Client: The target is small ribosomal subunit protein uS17c from Zoopagomycota, possibly just one domain of it: MRQNFIGMVVGTAMRKTVKVRVPRHIPHPVVKKIITLHKNYLVHDEKSKCELGDVVRIEACRPLSKRKSFTVAEIIKPARKWVDPETGEVHK

The starting nanobody, numbered sequentially along its chain, is: QVQLQESGGGLVQAGGSLRLSCAASERIDSLAYMGWFRQGPGKEREFAAAINLSSGRTYYADSVKGRFTISRDNDKNTVYLQMNSLKPDDTAVYYCAAGKLDLEGFLHMGNIYDYWGQGTQVTVSS

Co-folded model of the target and the binder:
Amino acid sequence: MRQNFIGMVVGTAMRKTVKVRVPRHIPHPVVKKIITLHKNYLVHDEKSKCELGDVVRIEACRPLSKRKSFTVAEIIKPARKWVDPETGEVHK
Amino acid sequence: QVQLQESGGGLVQAGGSLRLSCAASERIDSLAYMGWFRQGPGKEREFAAAINLSSGRTYYADSVKGRFTISRDNDKNTVYLQMNSLKPDDTAVYYCAAGKLDLEGFLHMGNIYDYWGQGTQVTVSS
Repeated sequence: MRQNFIGMVVGTAMRKTVKVRVPRHIPHPVVKKIITLHKNYLVHDEKSKCELGDVVRIEACRPLSKRKSFTVAEIIKPARKWVDPETGEVHK
Repeated sequence: QVQLQESGGGLVQAGGSLRLSCAASERIDSLAYMGWFRQGPGKEREFAAAINLSSGRTYYADSVKGRFTISRDNDKNTVYLQMNSLKPDDTAVYYCAAGKLDLEGFLHMGNIYDYWGQGTQVTVSS
């Protein structure tokens, strides 16, 4: 089963590569409570479609480089598109 | 299908206080987070405050930190925003929002919120 995460795009400066920040819920080894840590992944974006703030699903793939073993599987929630609730107008 | 209803807005003098309420149409323990956004005249919507409904952890925009407090009452399915030391710059329509996708660390981002209220006007006069 391929590893699969949901995170937010936090970097787009690299060619065909985005940085995705994924919240990880882990038990704290001392306090024994669930805590949230974040991990950044370098993720392949072949079509360069991701924008900063997009919520994406990433999926493990064969290594494309030493640090890049994930690809963008889908954009779940685009960052900059919303609809004005009073007028129905779409804003970027 | 969650419906959100804000109340408690109004006109207040600078330095005053207001408490906003947001009632949800279903139990808030079925939601991952709730928050407040605001839109001032001629401005884009901006984050004000949020609460993770599982952990109770709260988050605030720098512009309101120390003055606003978000809280919840699970028995009433309601989230509150206590606003103290109000300034004219706090004048805005305040929107309650909620989401079900747990994206801890990103509760300041509007695109993660699936449900929105219609807003309540807060006007702070000098």

Consultant: All structures and binding effects here are computer predictions rather than measurements.

Client: What does F106L+N111S do to the nanobody?

Consultant: Both positions are in CDR3. F106 rests against target M8, V10 and R21, while N111 hydrogen-bonds to the backbone of target G53 and K77 and touches A79. Computed binding goes down, and the variant has no reliable pose. Leucine offers less surface than phenylalanine, and serine may be too short to reach that backbone, but either could be responsible.

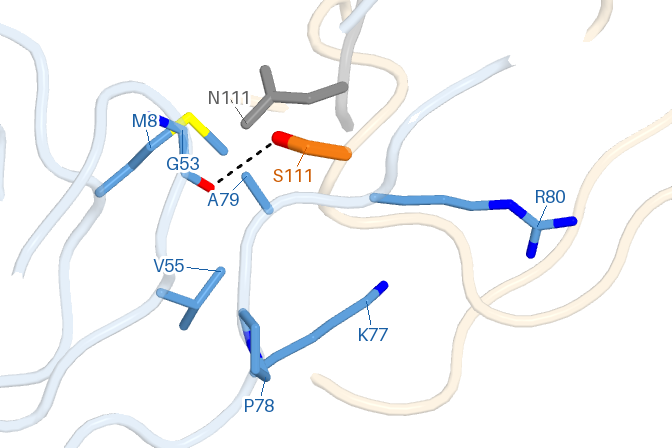
N111S near target G53, K77 and A79, with the old side chain gray, the new one orange and target residues blue. Only one of the repeated predictions is pictured each time, with dashes for its possible hydrogen bonds; the text goes by what most predictions agree on, which may be fewer bonds.

Client: And M109P+N111F?

Consultant: M109, also in CDR3, lies against target M8, and N111 supplies those backbone hydrogen bonds. The pair is expected to reduce affinity, and its placement is uncertain. A phenylalanine side chain cannot hydrogen-bond as an amide does, and proline may constrain the loop.

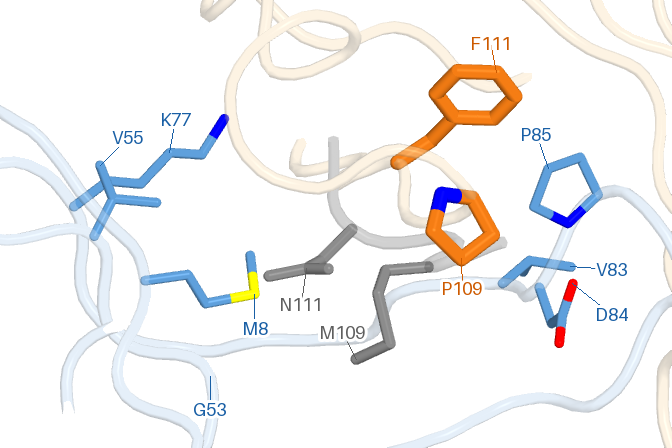
M109P+N111F beside target M8, G53, V55 and K77.

Client: What about G105T+D114N?

Consultant: In CDR3, G105 only grazes target H38, and D114 forms a salt bridge with target K77. Computed binding goes down, so the starting design remains the current lead. No dependable pose emerges. Asparagine keeps roughly the shape of aspartate without its charge, which plausibly weakens the attraction to the lysine, though threonine may contribute too.

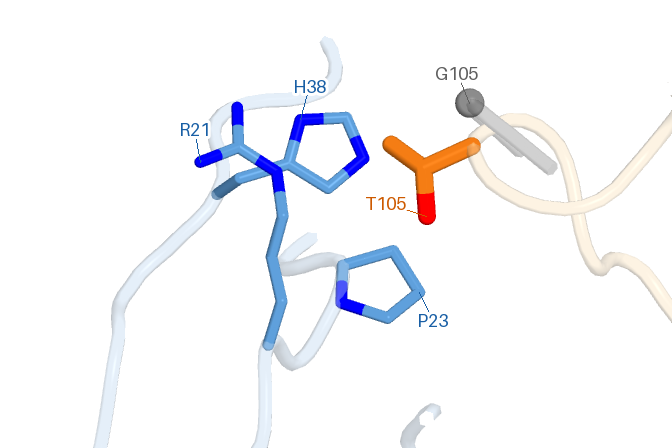
G105T overlaid on the starting pose, near target R21, P23 and H38.

Client: How does K100R+G105D fare?

Consultant: K100, in CDR3, has no lasting contact with the target, and G105 has just that brush with H38. Computed binding goes up, making this variant the current lead. D105 lies against target P23 and hydrogen-bonds to H25, while R100 still makes no consistent contact.

The pose also shifts. Binder F106 moves onto target I6 and G7, and L103 trades target V55 for K77. Binder L101 leaves target I6, and D102 gives up its hydrogen bond to H25. Aspartate at 105 may be a better-placed partner for that histidine, but the arginine's share cannot be separated out.

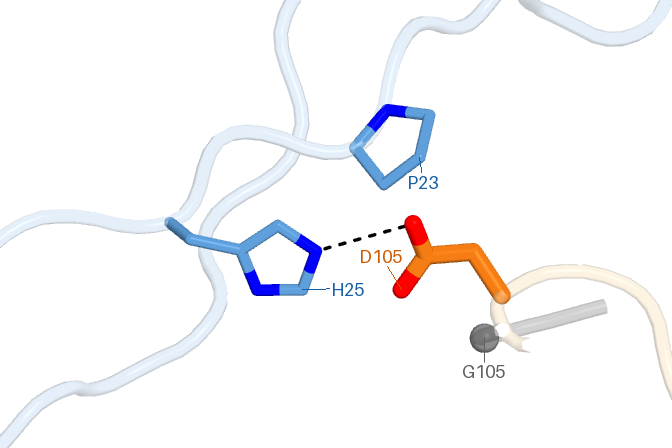
G105D beside target P23 and H25, with the previous binder overlaid on the variant's pose.

Client: On that background, what does M109G+G110W give?

Consultant: M109 now sits against target M8 and V55, and its CDR3 neighbor G110 has no persistent contact. This variant is expected to reduce affinity sharply. Its pose is unresolved, but glycine removes a side chain from a hydrophobic patch, and tryptophan adds bulk where the loop may need to be compact.

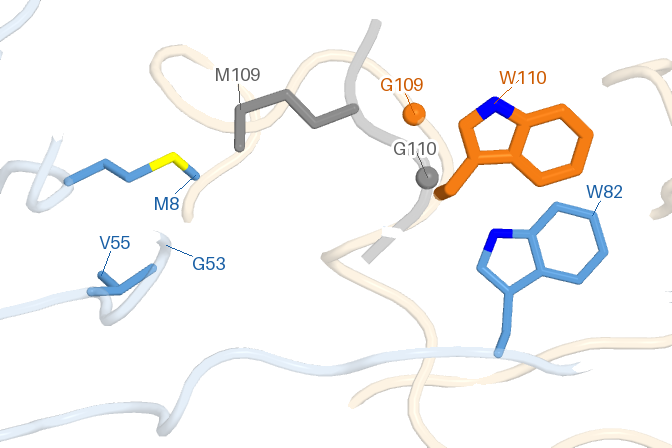
M109G+G110W near target M8, G53, V55 and W82.

Client: And D105G+M109E?

Consultant: D105 contacts target P23 and H25, and M109 covers target M8 and V55. Computed binding goes down, with no trustworthy placement. Returning to glycine removes the group that bonds to the histidine, and glutamate would bring a charge to a nonpolar surface. Either might be costly.

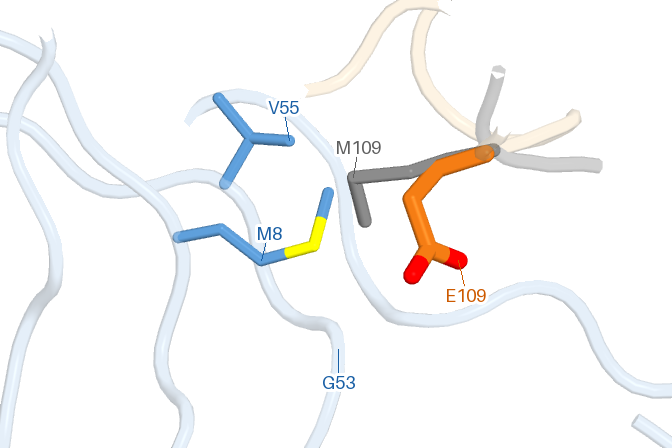
M109E beside target M8, G53 and V55.

Client: What happens with G110V+D114L?

Consultant: G110 makes no regular contact, while D114 pairs with target K77. There is a large drop in computed binding, and the prediction settles on no pose. Leucine cannot form the salt bridge, and a branched valine may not tolerate the backbone shape that glycine allows.

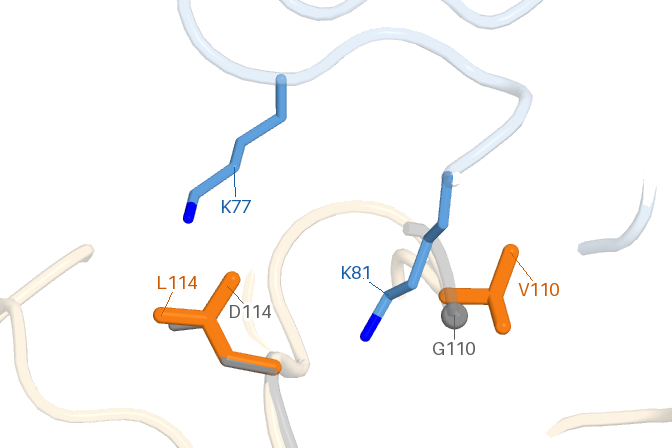
G110V+D114L overlaid on the current lead's pose, near target K77 and K81.

Client: How about F106K+N111Y?

Consultant: In the current lead, F106 lies on target I6, G7 and P23. N111 hydrogen-bonds to the backbone of target G53, K77 and P78, and nestles against P78 and A79. Computed binding goes down steeply, leaving the geometry uncertain. Lysine is a poor chemical match for the nonpolar patch, and tyrosine is probably too large to reproduce the asparagine's bonds.

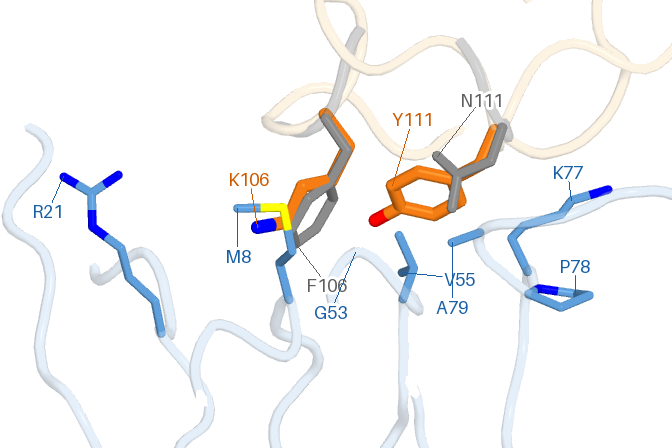
F106K+N111Y overlaid on the current lead's pose, near target M8, R21, G53, K77 and P78.

Client: And L101F+F106D?

Consultant: L101, in CDR3, makes only glancing contact with target I76 and K77, whereas F106 covers target I6, G7 and P23. The combination is expected to reduce affinity greatly, and it has no credible pose. Burying a short, charged aspartate against nonpolar residues is usually unfavorable, although the added ring at 101 could also interfere.

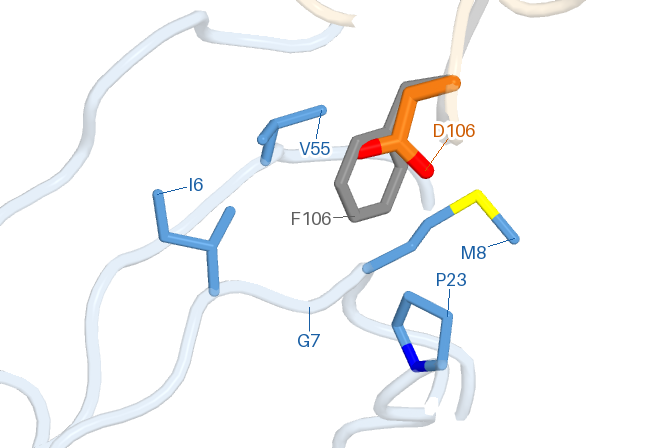
F106D overlaid on the current lead's pose, near target I6, G7, M8, P23 and V55.

Client: What is predicted for N111A+D114P?

Consultant: N111 holds the target backbone at G53, K77 and P78, and D114 balances the charge of K77. Computed binding goes down by a wide margin. The complex is too uncertain to read contacts from, but neither new side chain can make a hydrogen bond or salt bridge, so both polar anchors are presumably lost.

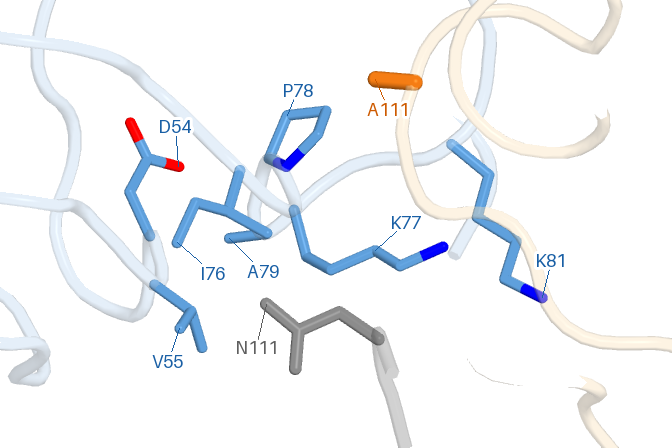
N111A overlaid on the current lead's pose, near target I76, K77, P78, A79 and K81.

Client: What does F106L do alone?

Consultant: It replaces the ring that sits on target I6, G7 and P23, and it is expected to reduce affinity. No clear pose results, but this time the effect belongs to one position. Hydrophobicity alone seems insufficient. A flat ring may cover the surface around the target's glycine better than a smaller, branched side chain.

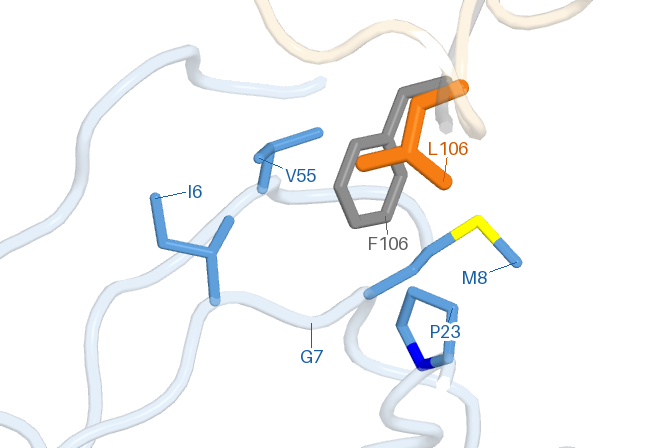
F106L overlaid on the current lead's pose, near target I6, G7, M8, P23 and V55.

Client: And F106W+I112L?

Consultant: F106 occupies that same patch, and I112, in CDR3, leans on target K77. Computed binding goes down heavily, without a reliable placement. Tryptophan might fit the patch less well than phenylalanine, or leucine's different branching might disturb the loop beside K77.

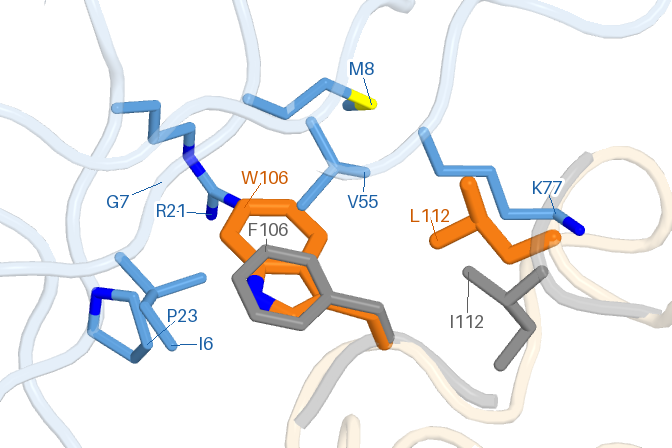
F106W+I112L among target I6, G7, M8, P23, V55 and K77.

Client: What about G99D+I112V?

Consultant: G99, at the start of CDR3, has no stable contact, and I112 rests on target K77. This variant is expected to enhance affinity and becomes the current lead. D99 forms a salt bridge with K77, V112 keeps the packing against that lysine, and binder F106 now reaches target V55. The added charge pairing is a plausible explanation, though the smaller valine may help too.

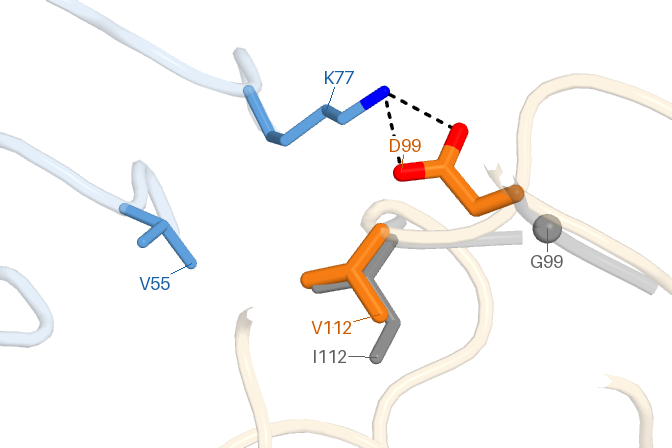
G99D+I112V near target V55 and K77.

Client: From there, how does F106Y+V112Y do?

Consultant: F106 spans target I6, G7, P23 and V55, and V112 touches target K77. Computed binding goes down a long way, and the pose is indeterminate. Tyrosine at 106 could put a hydroxyl in nonpolar surroundings, while at 112 it adds considerable bulk near the lysine's salt bridges.

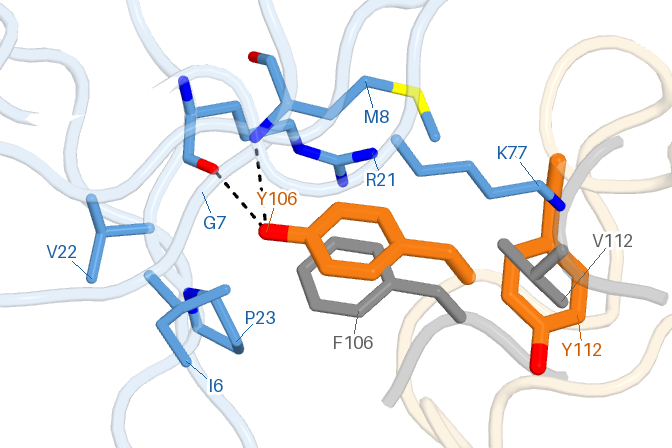
F106Y+V112Y among target I6, G7, M8, P23 and K77.

Client: And L101I+L103F?

Consultant: Both CDR3 leucines now lie against target K77, and L103 also touches target I6. A large reduction in affinity is expected, with no dependable structure to explain it. Both substitutions stay hydrophobic, so shape may be the issue, through earlier branching at 101 or a wider side chain at 103.

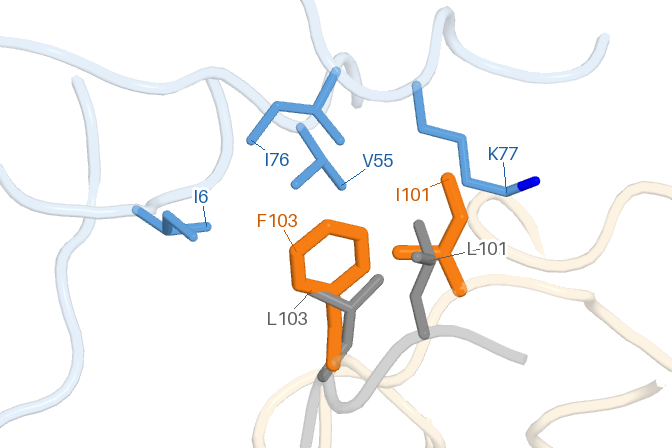
L101I+L103F near target I6, V55, I76 and K77.

Client: What does L101I+V112N give?

Consultant: L101 and V112 both press against target K77. Computed binding again goes down strongly, and the placement is unclear. Lysine has a long hydrocarbon stem, which asparagine may suit less well than valine. L101I appears in both this variant and the previous one, but never alone, so its role stays open.

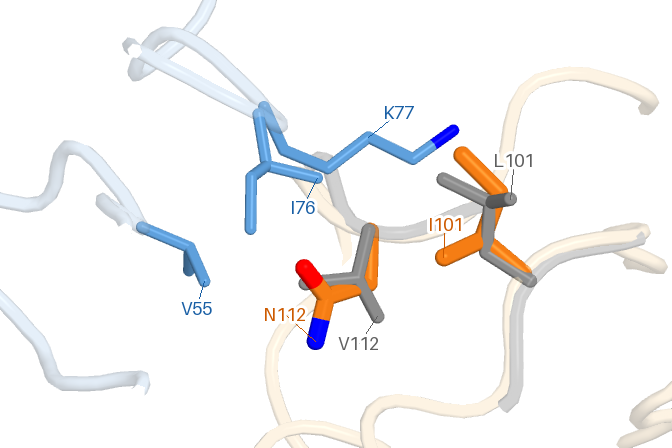
L101I+V112N overlaid on the current lead's pose, near target V55, I76 and K77.

Client: What about Y33L?

Consultant: Y33 is in CDR1 and has no sustained contact with the target. Computed binding goes up substantially, and the variant becomes the current lead. L33 makes no steady contact either, and binder V112 loses its packing against target K77, so the contacts do not explain the gain. A smaller residue here might let CDR3 settle differently, but that is conjecture.

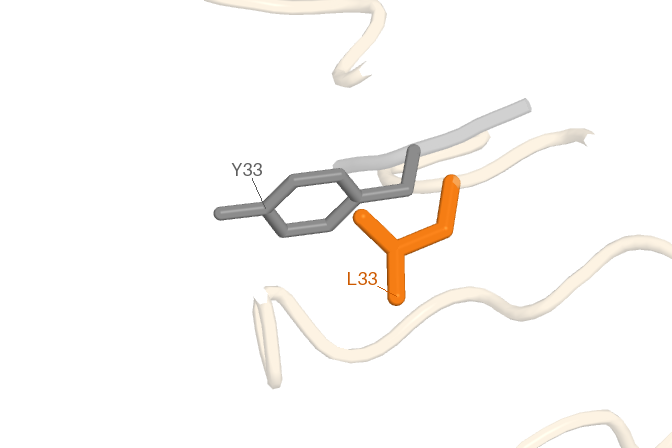
Y33L, with no target residue close enough to be drawn.

Client: How does F106L behave on this background?

Consultant: Here F106 contacts target I6, G7, M8, P23 and V55. The substitution is expected to reduce affinity severely, and no convincing pose remains. Leucine alone lowers computed binding in both backgrounds, which supports the idea that this patch needs the broad face of the ring.

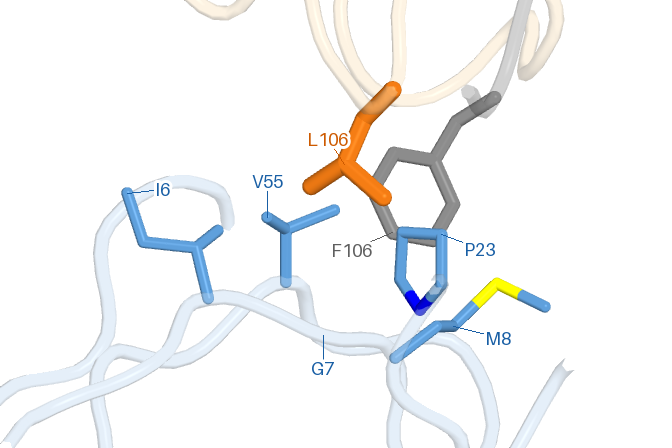
F106L beside target I6, G7, M8, P23 and V55.

Client: And D99G+F106W?

Consultant: D99 forms a salt bridge with target K77, and F106 fills the patch formed by target I6, G7, M8, P23 and V55. Computed binding goes down sharply. W106 touches the same residues, but G99 has no lasting contact, and binder V112 loses a backbone hydrogen bond to K77. A weaker hold on that lysine may account for the drop, although touching the same residues does not mean tryptophan fits them equally well.

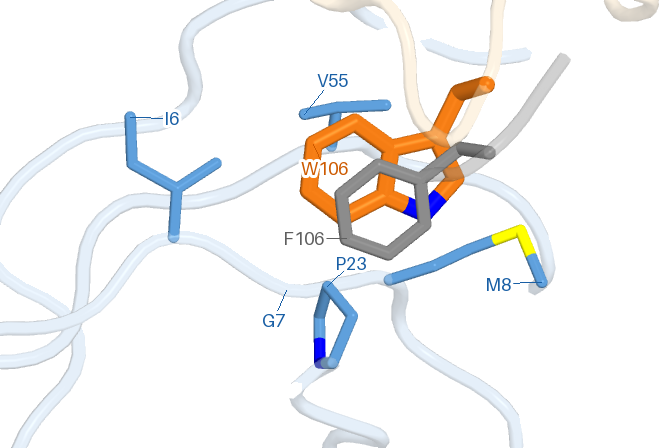
F106W beside target I6, G7, M8, P23 and V55.

Client: Which design comes out best overall?

Consultant: The one carrying Y33L+G99D+K100R+G105D+I112V. It is expected to enhance affinity greatly over the starting nanobody, and its interface is predicted with confidence. Its sequence is: QVQLQESGGGLVQAGGSLRLSCAASERIDSLALMGWFRQGPGKEREFAAAINLSSGRTYYADSVKGRFTISRDNDKNTVYLQMNSLKPDDTAVYYCAADRLDLEDFLHMGNVYDYWGQGTQVTVSS

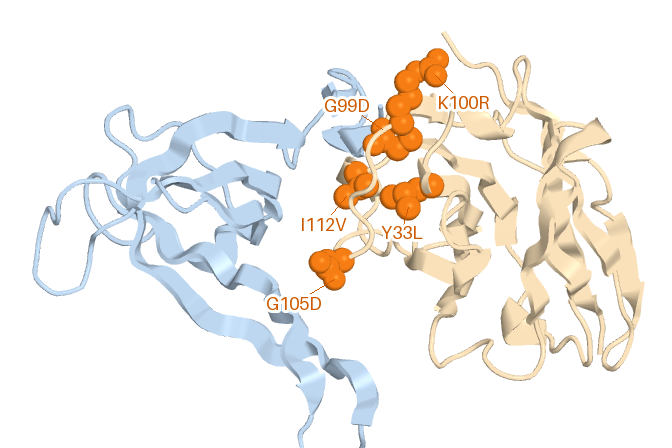
The whole final complex, with the target pale blue, the binder pale orange and side chains that differ from the start shown as orange spheres.

Client: So what does this target want from a binder?

Consultant: The predictions favor a CDR3 that covers a nonpolar patch and surrounds a nearby lysine. Binder F106 covers target I6, G7, M8, P23 and V55, with M109 alongside on M8 and V55, and L103 on I6 and K77. Phenylalanine at 106 is the best-supported requirement, since leucine alone lowers computed binding and no variant with another replacement improves it.

Around target K77, the predictions favor acidic side chains at binder 99 and 114, with D114 also reaching target K81, and a compact valine at 112, whose backbone bonds to K77. Asparagine suits 111, where its small amide can bond to the target backbone at G53, K77 and P78. Aspartate at 105 provides a partner for target H25. Away from the contacts, leucine is favored over tyrosine at 33.

They disfavor charges on the hydrophobic patch, removing the acids near K77 or the amide at 111, stripping away M109, and adding bulk at 103, 110 or 112. Those warnings come from paired substitutions, so each is less certain than the preferences for F106 and L33.